The site on urease subunit gamma poses a mixed chemical problem. A small nonpolar patch lies on a largely helical surface, surrounded by acidic and basic side chains and accessible backbone groups, so an antibody has to reckon with several kinds of chemistry within one footprint. The structures and binding effects described here are all computed, and none has been tested experimentally.

Target sequence: MQLTPREVEKLMVYTLADVALKRKQRGVKLNYPEAVSIITVTAMEGARDGKTVEEVMNEARSVLTRDDVMDGVVELIPNVQVEAIFTDGSRLVTVHDPIQ

Starting antibody Fv: VH: EVQLVQSGAEVKKPGSSVKVSCKASGGTFRDYDISWVRQAPGQGLEWMGGITLDSGKTNYAQKFQGRVTITADESTSTAYMELSSLRSEDTAVYYCARKNRKKRRYGNGFDSWGQGTLVTVSS VL: NFMLTQPHSVSESPGKTVTISCTRSSGRIVLHTYYWYQQRPGSAPTTVIYRGIHRASGVPDRFSGSIDSSSNSASLTISGLKTEDEADYYCQSYANLLKQTVFGGGTKLTVL

Folding the sequences together gives this model.
Amino acid sequence: MQLTPREVEKLMVYTLADVALKRKQRGVKLNYPEAVSIITVTAMEGARDGKTVEEVMNEARSVLTRDDVMDGVVELIPNVQVEAIFTDGSRLVTVHDPIQ
Amino acid sequence: EVQLVQSGAEVKKPGSSVKVSCKASGGTFRDYDISWVRQAPGQGLEWMGGITLDSGKTNYAQKFQGRVTITADESTSTAYMELSSLRSEDTAVYYCARKNRKKRRYGNGFDSWGQGTLVTVSS
Amino acid sequence: NFMLTQPHSVSESPGKTVTISCTRSSGRIVLHTYYWYQQRPGSAPTTVIYRGIHRASGVPDRFSGSIDSSSNSASLTISGLKTEDEADYYCQSYANLLKQTVFGGGTKLTVL
Repeated sequence: MQLTPREVEKLMVYTLADVALKRKQRGVKLNYPEAVSIITVTAMEGARDGKTVEEVMNEARSVLTRDDVMDGVVELIPNVQVEAIFTDGSRLVTVHDPIQ
Repeated sequence: EVQLVQSGAEVKKPGSSVKVSCKASGGTFRDYDISWVRQAPGQGLEWMGGITLDSGKTNYAQKFQGRVTITADESTSTAYMELSSLRSEDTAVYYCARKNRKKRRYGNGFDSWGQGTLVTVSS
Repeated sequence: NFMLTQPHSVSESPGKTVTISCTRSSGRIVLHTYYWYQQRPGSAPTTVIYRGIHRASGVPDRFSGSIDSSSNSASLTISGLKTEDEADYYCQSYANLLKQTVFGGGTKLTVL
């Protein structure tokens, strides 16, 4: 079975988010790609669940705090841009200030 | 080993205020957040608010916004919760509870609880 | 904003297993962290489970926490029930955007 490069990228983001969530649960501070993967997957799954763009953005901002990430990571992520699949098509969602 | 020791029970009239203290011993005071949680007779736990001890920043549940004030005094290692405009529905046991921000094993969970302070509001 | 819903009461016989659920009203359960507290009558709460699955110091290994995405709930499971386990149990999570602690309504466990 072959996957397109885009499908491979999505699988890697989902896999990284799963690892990152387990690390967060253990109390390990997350690095930059781990934090971005959780935010990204949260937005992508929200859209697939049929949520509105506004709901997706709010949920993606609700899942990480400054204490969940390594020092300096918050400042590296002023926003995250996610191409997400909504019920009426794909949209680019910008999640501003995603880490609280 | 950290202990949270609260002030004694109080009986208050409606419309008055109560101030409950919570003295922390053991550990470094600035490393913690202190929350106040109440429990009316036969009821569940209700978070009222908290204070981050190193910054002095407070955060309150919307239900108590405007009536609750949480403060701390580092020199005595004591946190305070003041609840104003008391009503009979405010009769409850008031707990202080601690989060360890430095040793983040528990994250946003509480690792220590005070013994509780009964506040009775009666006419 | 979200709520945590627990059954009001559960009961089971000594030696059996009980599971107390804690259902999140909005947002996916796996994206957030959960805690369990035990409160015996007349006593302050004590921590049983932190970060969803970890036992606090001194807590017997018959206590366990778990997460179930399909029901959007966290669970506390107590196996080999003892009469000393009779208590109220509270789940807790945290609302990151509001920086607020959220408790479930509590569950009274009766050991018959």

Antibody residues carry H: or L: for the heavy or light chain and are numbered sequentially along each; target residues have no prefix. At the start, the light chain makes most of the contact. Each round edits the template, meaning the best design so far.

## Round 1: L:Arg51

Honestly, histidine in place of L:Arg51 looks like a wash for predicted binding. The CDR-L2 arginine hydrogen-bonds with Lys24 and Gln25 and lies against Gln25 and Gly27; histidine keeps only the Gly27 contact. A new hydrogen bond from L:His54 to the Arg26 backbone may compensate. The template stays.

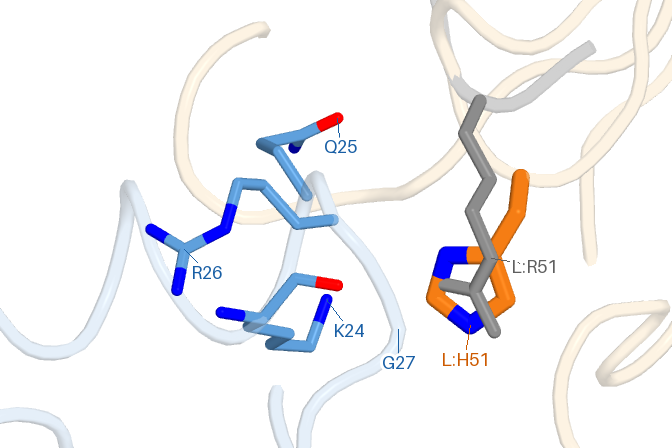
Histidine (orange) in place of L:Arg51 (gray), with target residues Lys24, Gln25, Arg26 and Gly27 in blue. Here and below, any dashes link polar atoms that lie close in one sampled model; some don't hold up in repeat predictions, and the text doesn't count them.

## Round 2: L:Lys99

Applied to the template, threonine in place of L:Lys99 is predicted to disfavor binding strongly. The variant cannot be placed reliably on the target and is dropped. This CDR-L3 lysine only grazes Gln100, so its contacts do not explain so large a loss.

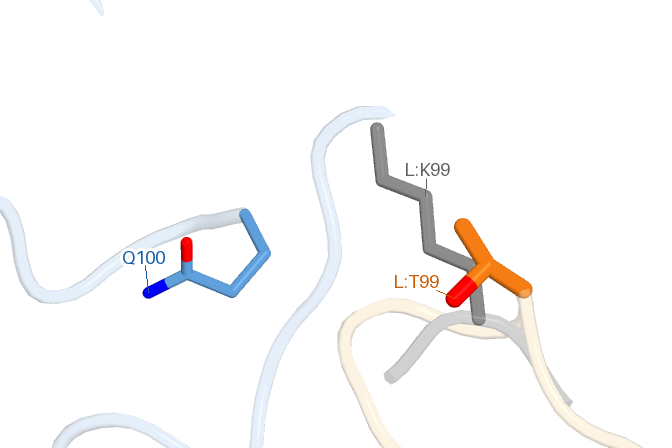
Threonine in place of L:Lys99 near Gln100, with the variant superimposed on the template's pose.

## Round 3: L:Leu31, L:His54 and L:Ala95

From what the model says, combining phenylalanine in place of L:Leu31, asparagine in place of L:His54 and aspartate in place of L:Ala95 likely enhances binding. In CDR-L1, the leucine covers Leu21, Thr42 and Val63, and the larger ring reaches Val41 as well. L:Asn54 hydrogen-bonds to the Gln25 backbone, where histidine only brushes the surface. Neither residue at L:95 makes steady contact. Elsewhere, L:Arg28 gains a salt bridge to Glu45. The credit cannot be divided, and all three edits enter the template.

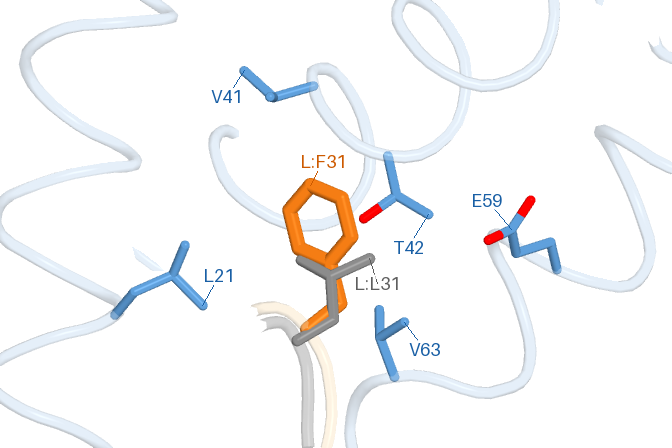
Phenylalanine in place of L:Leu31, with Leu21, Val41, Thr42, Glu59 and Val63.

## Round 4: L:Phe31

The binder now takes tryptophan in place of L:Phe31, and its modelled grip stays about as it was. The indole keeps the phenylalanine's contacts and extends to Glu45. The patch apparently has room for a larger ring without rewarding it, so phenylalanine remains.

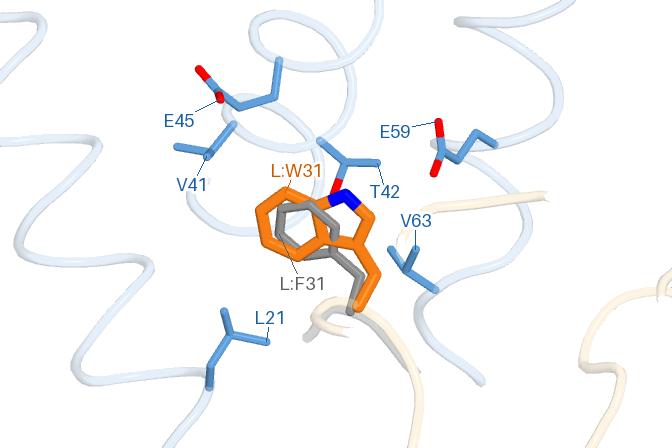
Tryptophan in place of L:Phe31, with Leu21, Val41, Thr42, Glu45 and Val63.

## Round 5: H:Arg104

With valine in place of H:Arg104, the antibody is expected to bind about equally well. The CDR-H3 arginine forms a salt bridge with Asp67, whereas valine rests against Lys29. H:Arg101 picks up the bridge to Asp67, which may be why the loss goes unpunished. The template keeps arginine.

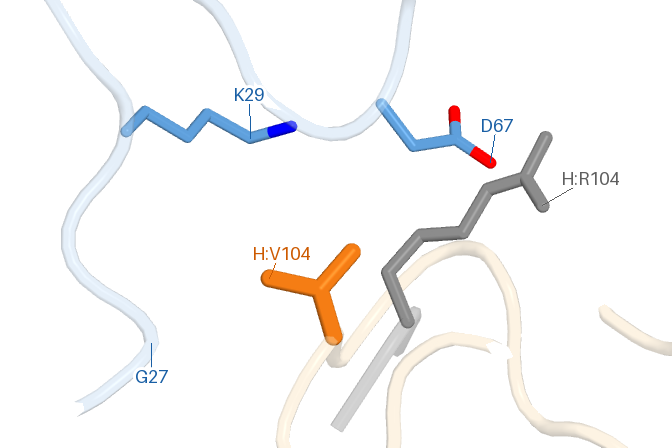
Valine in place of H:Arg104, with Gly27, Lys29 and Asp67.

## Round 6: L:Phe31

Bearing histidine in place of L:Phe31, the antibody is predicted to bind less strongly. Histidine gains a backbone hydrogen bond to Lys24 but no longer reaches Val41, and the hydrogen bonds from L:Thr33 to Lys24 and from L:Asn54 to Gln25 disappear. A smaller, more polar ring probably suits this patch less well than phenylalanine or tryptophan. The edit is dropped.

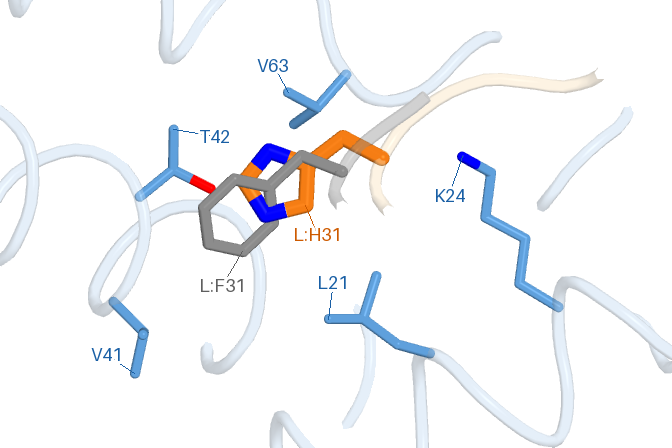
Histidine in place of L:Phe31, with Leu21, Lys24, Val41, Thr42 and Val63.

## Round 7: L:Phe31, L:Asn96 and L:Leu97

Tryptophan in place of L:Phe31, glutamine in place of L:Asn96 and tyrosine in place of L:Leu97 together look like a long step backward in predicted binding. No dependable pose emerges, and the template stands. There, L:Asn96 hydrogen-bonds to the Ser62 backbone, while L:Leu97 nestles among Asn58, Arg61, Ser62 and Gln100. Because tryptophan alone is tolerated, suspicion falls on the two enlarged CDR-L3 side chains or on the combination.

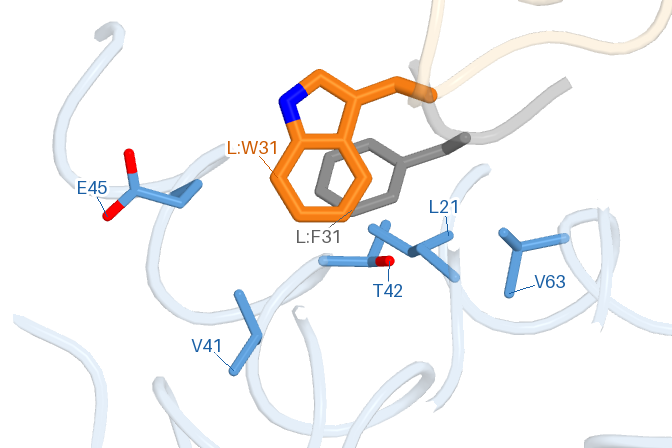
Tryptophan in place of L:Phe31 in the triple variant, with Leu21, Val41, Thr42, Glu45 and Val63.

## Round 8: L:His32

Applied to the template, leucine in place of L:His32 sharply disfavors computed binding. Histidine lies against Ser62 and Val63, while the leucine variant has no trustworthy pose to compare. The ring's shape or polarity may matter here, and histidine is retained.

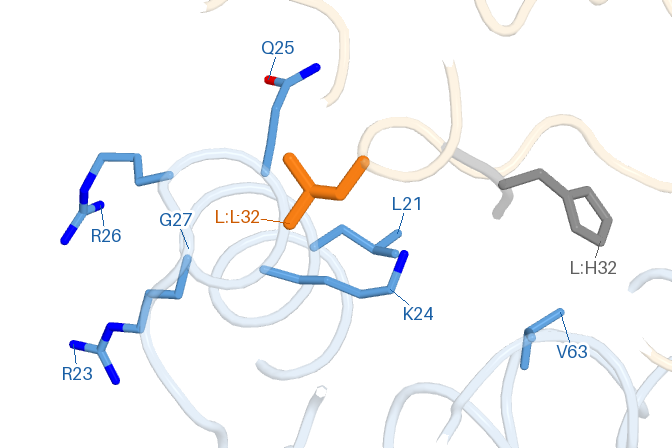
Leucine in place of L:His32, superimposed on the template's pose, with Leu21, Arg23 through Gly27, and Val63.

## Round 9: H:Gly107

According to the model, lysine in place of H:Gly107 likely diminishes binding. Glycine hardly reaches Asp67; lysine settles against it, and H:Arg104 gains contacts with Gly27 and Lys29. Meanwhile L:Thr33 loses its hydrogen bond to Lys24 and L:Arg51 leaves Gly27. The heavy chain's gains may come at the light chain's expense. Glycine stays.

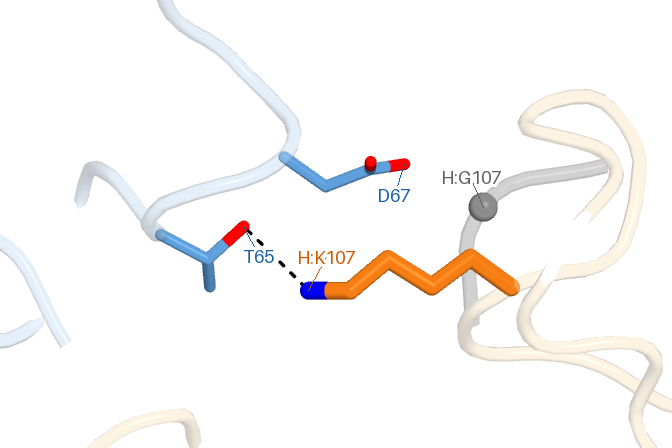
Lysine in place of H:Gly107, with Thr65 and Asp67.

## Round 10: L:Thr33

The next edit puts serine in place of L:Thr33, leaving the predicted grip about the same. Both residues hydrogen-bond to Lys24, which suggests that threonine's methyl group is dispensable. Additional polar contacts from H:Arg101 and L:Arg51 bring no clear advantage, and the template is unchanged.

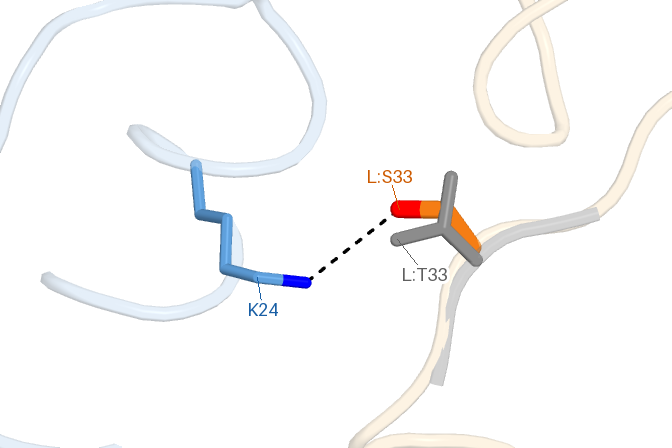
Serine in place of L:Thr33, beside Lys24.

## Round 11: L:Arg28, L:Val30 and L:His32

With lysine in place of L:Arg28, tryptophan in place of L:Val30 and tyrosine in place of L:His32, the antibody is expected to bind worse. Arginine bridges both Glu45 and Asp49, whereas lysine holds only Asp49. Tryptophan makes fuller contact with Leu21, and tyrosine adds a hydrogen bond to Ser62. Losing the broad guanidinium group could outweigh these gains, but no edit is isolated. None is kept.

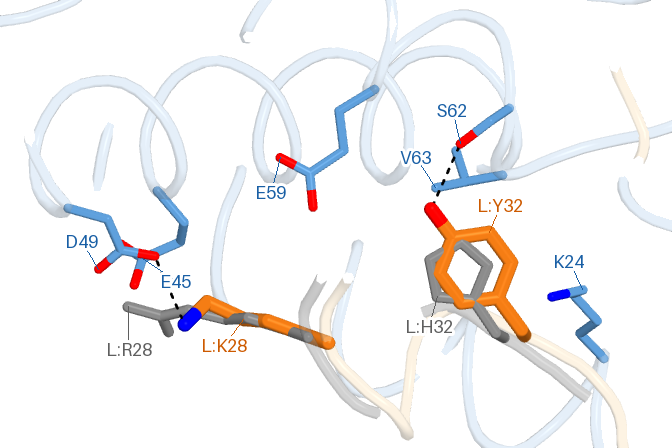
Tyrosine in place of L:His32 and lysine in place of L:Arg28, with Glu45, Asp49, Ser62 and Val63.

## Round 12: L:Thr33

Bearing aspartate in place of L:Thr33, the antibody is predicted to bind more strongly. The hydrogen bond to Lys24 becomes a salt bridge, plausibly supplying what neither threonine nor serine can. The carboxylate also sits near Asp68, but L:Arg51, itself close to Lys24, now pairs with that acid and leaves Gly27. These interlocking charges probably offset the repulsions. Aspartate joins the template.

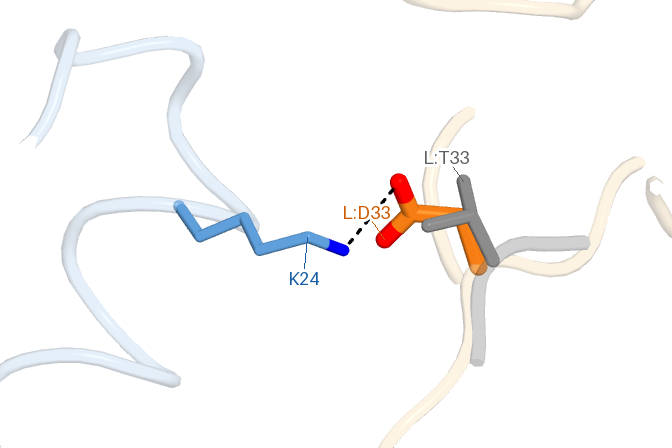
Aspartate in place of L:Thr33, beside Lys24.

## Round 13: L:Phe31

On the new template, histidine in place of L:Phe31 again looks like a step backward in the prediction. Contact with Val41 is lost as before, this time without neighboring hydrogen bonds breaking. That strengthens the inference that nonpolar coverage itself matters. Phenylalanine stays.

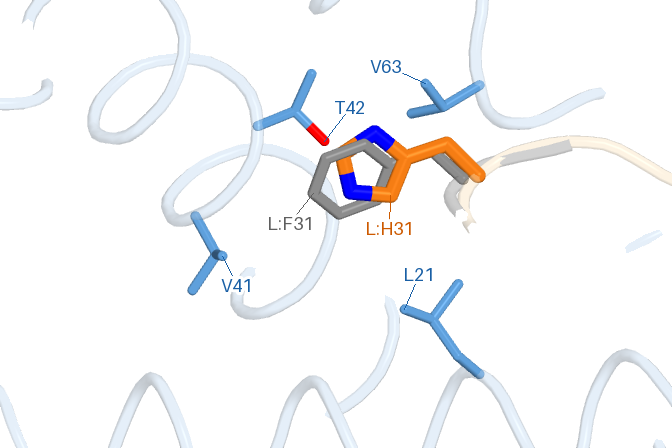
Histidine in place of L:Phe31, with Leu21, Val41, Thr42 and Val63.

## Round 14: L:Asn96

Applied to the template, tryptophan in place of L:Asn96 heavily disfavors modelled binding. Asparagine sits against Ser62 and Thr65 and bonds to the Ser62 backbone. Tryptophan instead lies along Lys51, Glu55, Asn58 and Glu59 in a shifted pose, with L:Phe31 and L:His32 off Val63. The indole is probably too bulky for the original seat, and the edit is dropped.

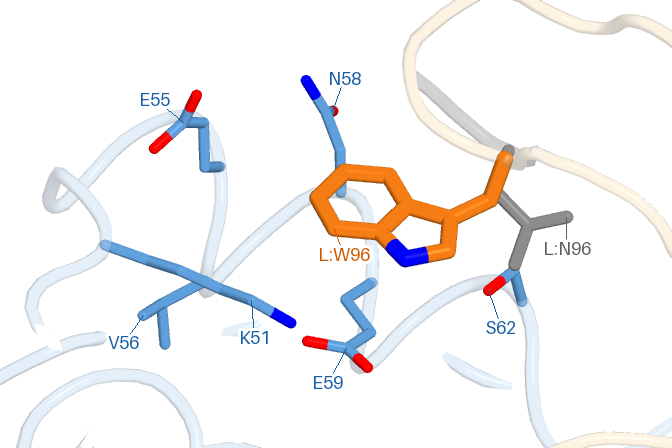
Tryptophan in place of L:Asn96, with the template superimposed on the new pose beside Lys51, Glu55, Asn58 and Glu59.

## Round 15: L:Leu97

From what the model says, phenylalanine in place of L:Leu97 likely diminishes binding a great deal. Leucine fits against Arg61, Ser62 and Gln100, but phenylalanine makes no lasting contact. Both are hydrophobic, so size and shape seem the likelier issue. Leucine remains.

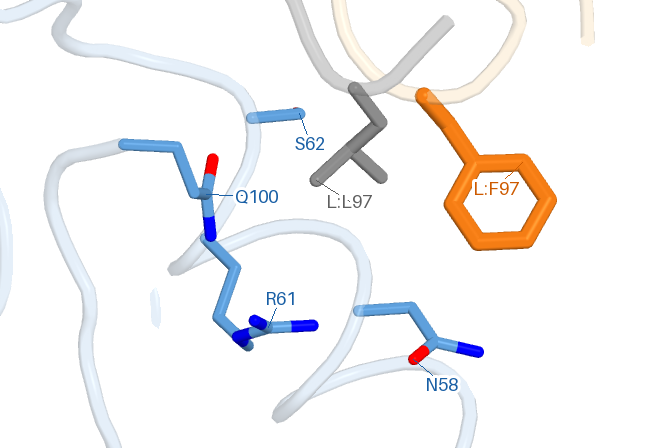
Phenylalanine in place of L:Leu97, with Asn58, Arg61, Ser62 and Gln100.

## Round 16: H:Arg101

The binder takes histidine in place of H:Arg101, and its computed grip is essentially unaltered. Either side chain merely skims Asp67, consistent with a peripheral role in this template. Arginine is retained.

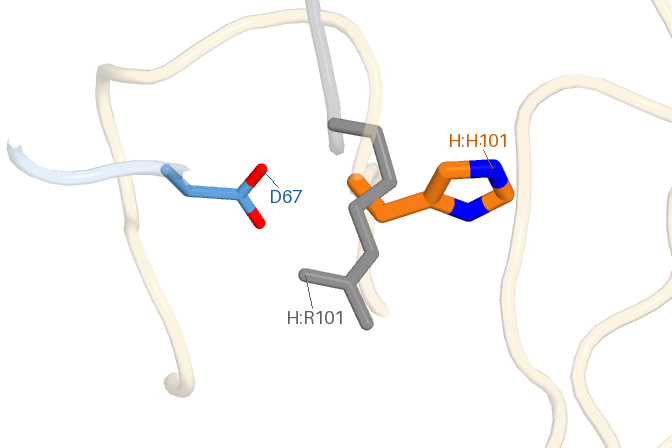
Histidine in place of H:Arg101, near Asp67.

## Round 17: L:Tyr94

With arginine in place of L:Tyr94, the antibody is expected to bind far better. Neither residue steadily touches the target. Elsewhere, L:His32 gains a hydrogen bond to Glu59, and both it and L:Phe31 lose contact with Val63. An indirect effect on loop conformation or electrostatics is possible, but the contacts do not account for so large a gain. The edit is kept.

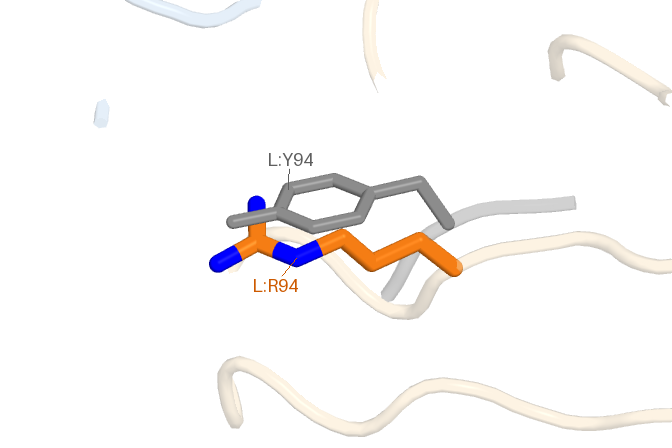
Arginine in place of L:Tyr94, with no target residue close enough to show.

## What the target wants

The best design of the series comes from round 17 and is predicted to bind far better than the start. It carries L:Phe31, L:Asp33, L:Asn54, L:Arg94 and L:Asp95.

Final sequence: VH: EVQLVQSGAEVKKPGSSVKVSCKASGGTFRDYDISWVRQAPGQGLEWMGGITLDSGKTNYAQKFQGRVTITADESTSTAYMELSSLRSEDTAVYYCARKNRKKRRYGNGFDSWGQGTLVTVSS VL: NFMLTQPHSVSESPGKTVTISCTRSSGRIVFHDYYWYQQRPGSAPTTVIYRGINRASGVPDRFSGSIDSSSNSASLTISGLKTEDEADYYCQSRDNLLKQTVFGGGTKLTVL

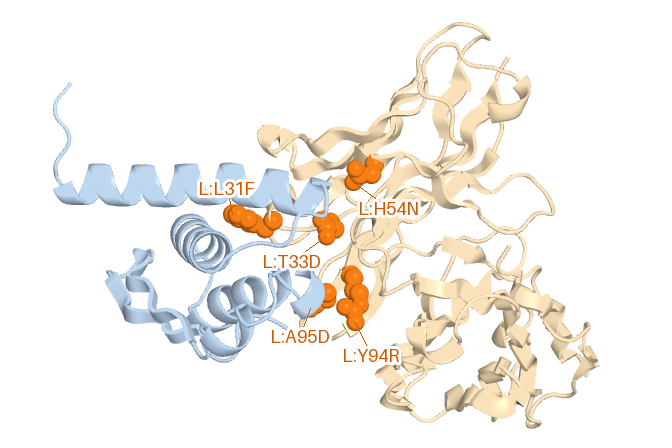
The final complex, with the target pale blue, the antibody pale orange and side chains that differ from the start as orange spheres.

The predictions favor an interface carried by CDR-L1 and CDR-L3. In CDR-L1, they call for a large, mostly nonpolar aromatic at L:31 over Leu21, Val41 and Thr42, histidine at L:32, and a carboxylate at L:33 facing Lys24. Arginine at L:28 spans Glu45 and Asp49, although its importance, like that of L:Asn54 and L:Asp95, is never tested alone. In CDR-L3, they favor a compact amide at L:96 against the Ser62 backbone and leucine at L:97, along with arginine at L:94 and lysine at L:99 for reasons the contacts leave open.

L:51, H:101 and H:104 each tolerate the replacement tried. The changes to avoid, on these predictions, are a small polar ring at L:31, leucine at L:32, bulky aromatics at L:96 or L:97, threonine at L:99 and lysine at H:107.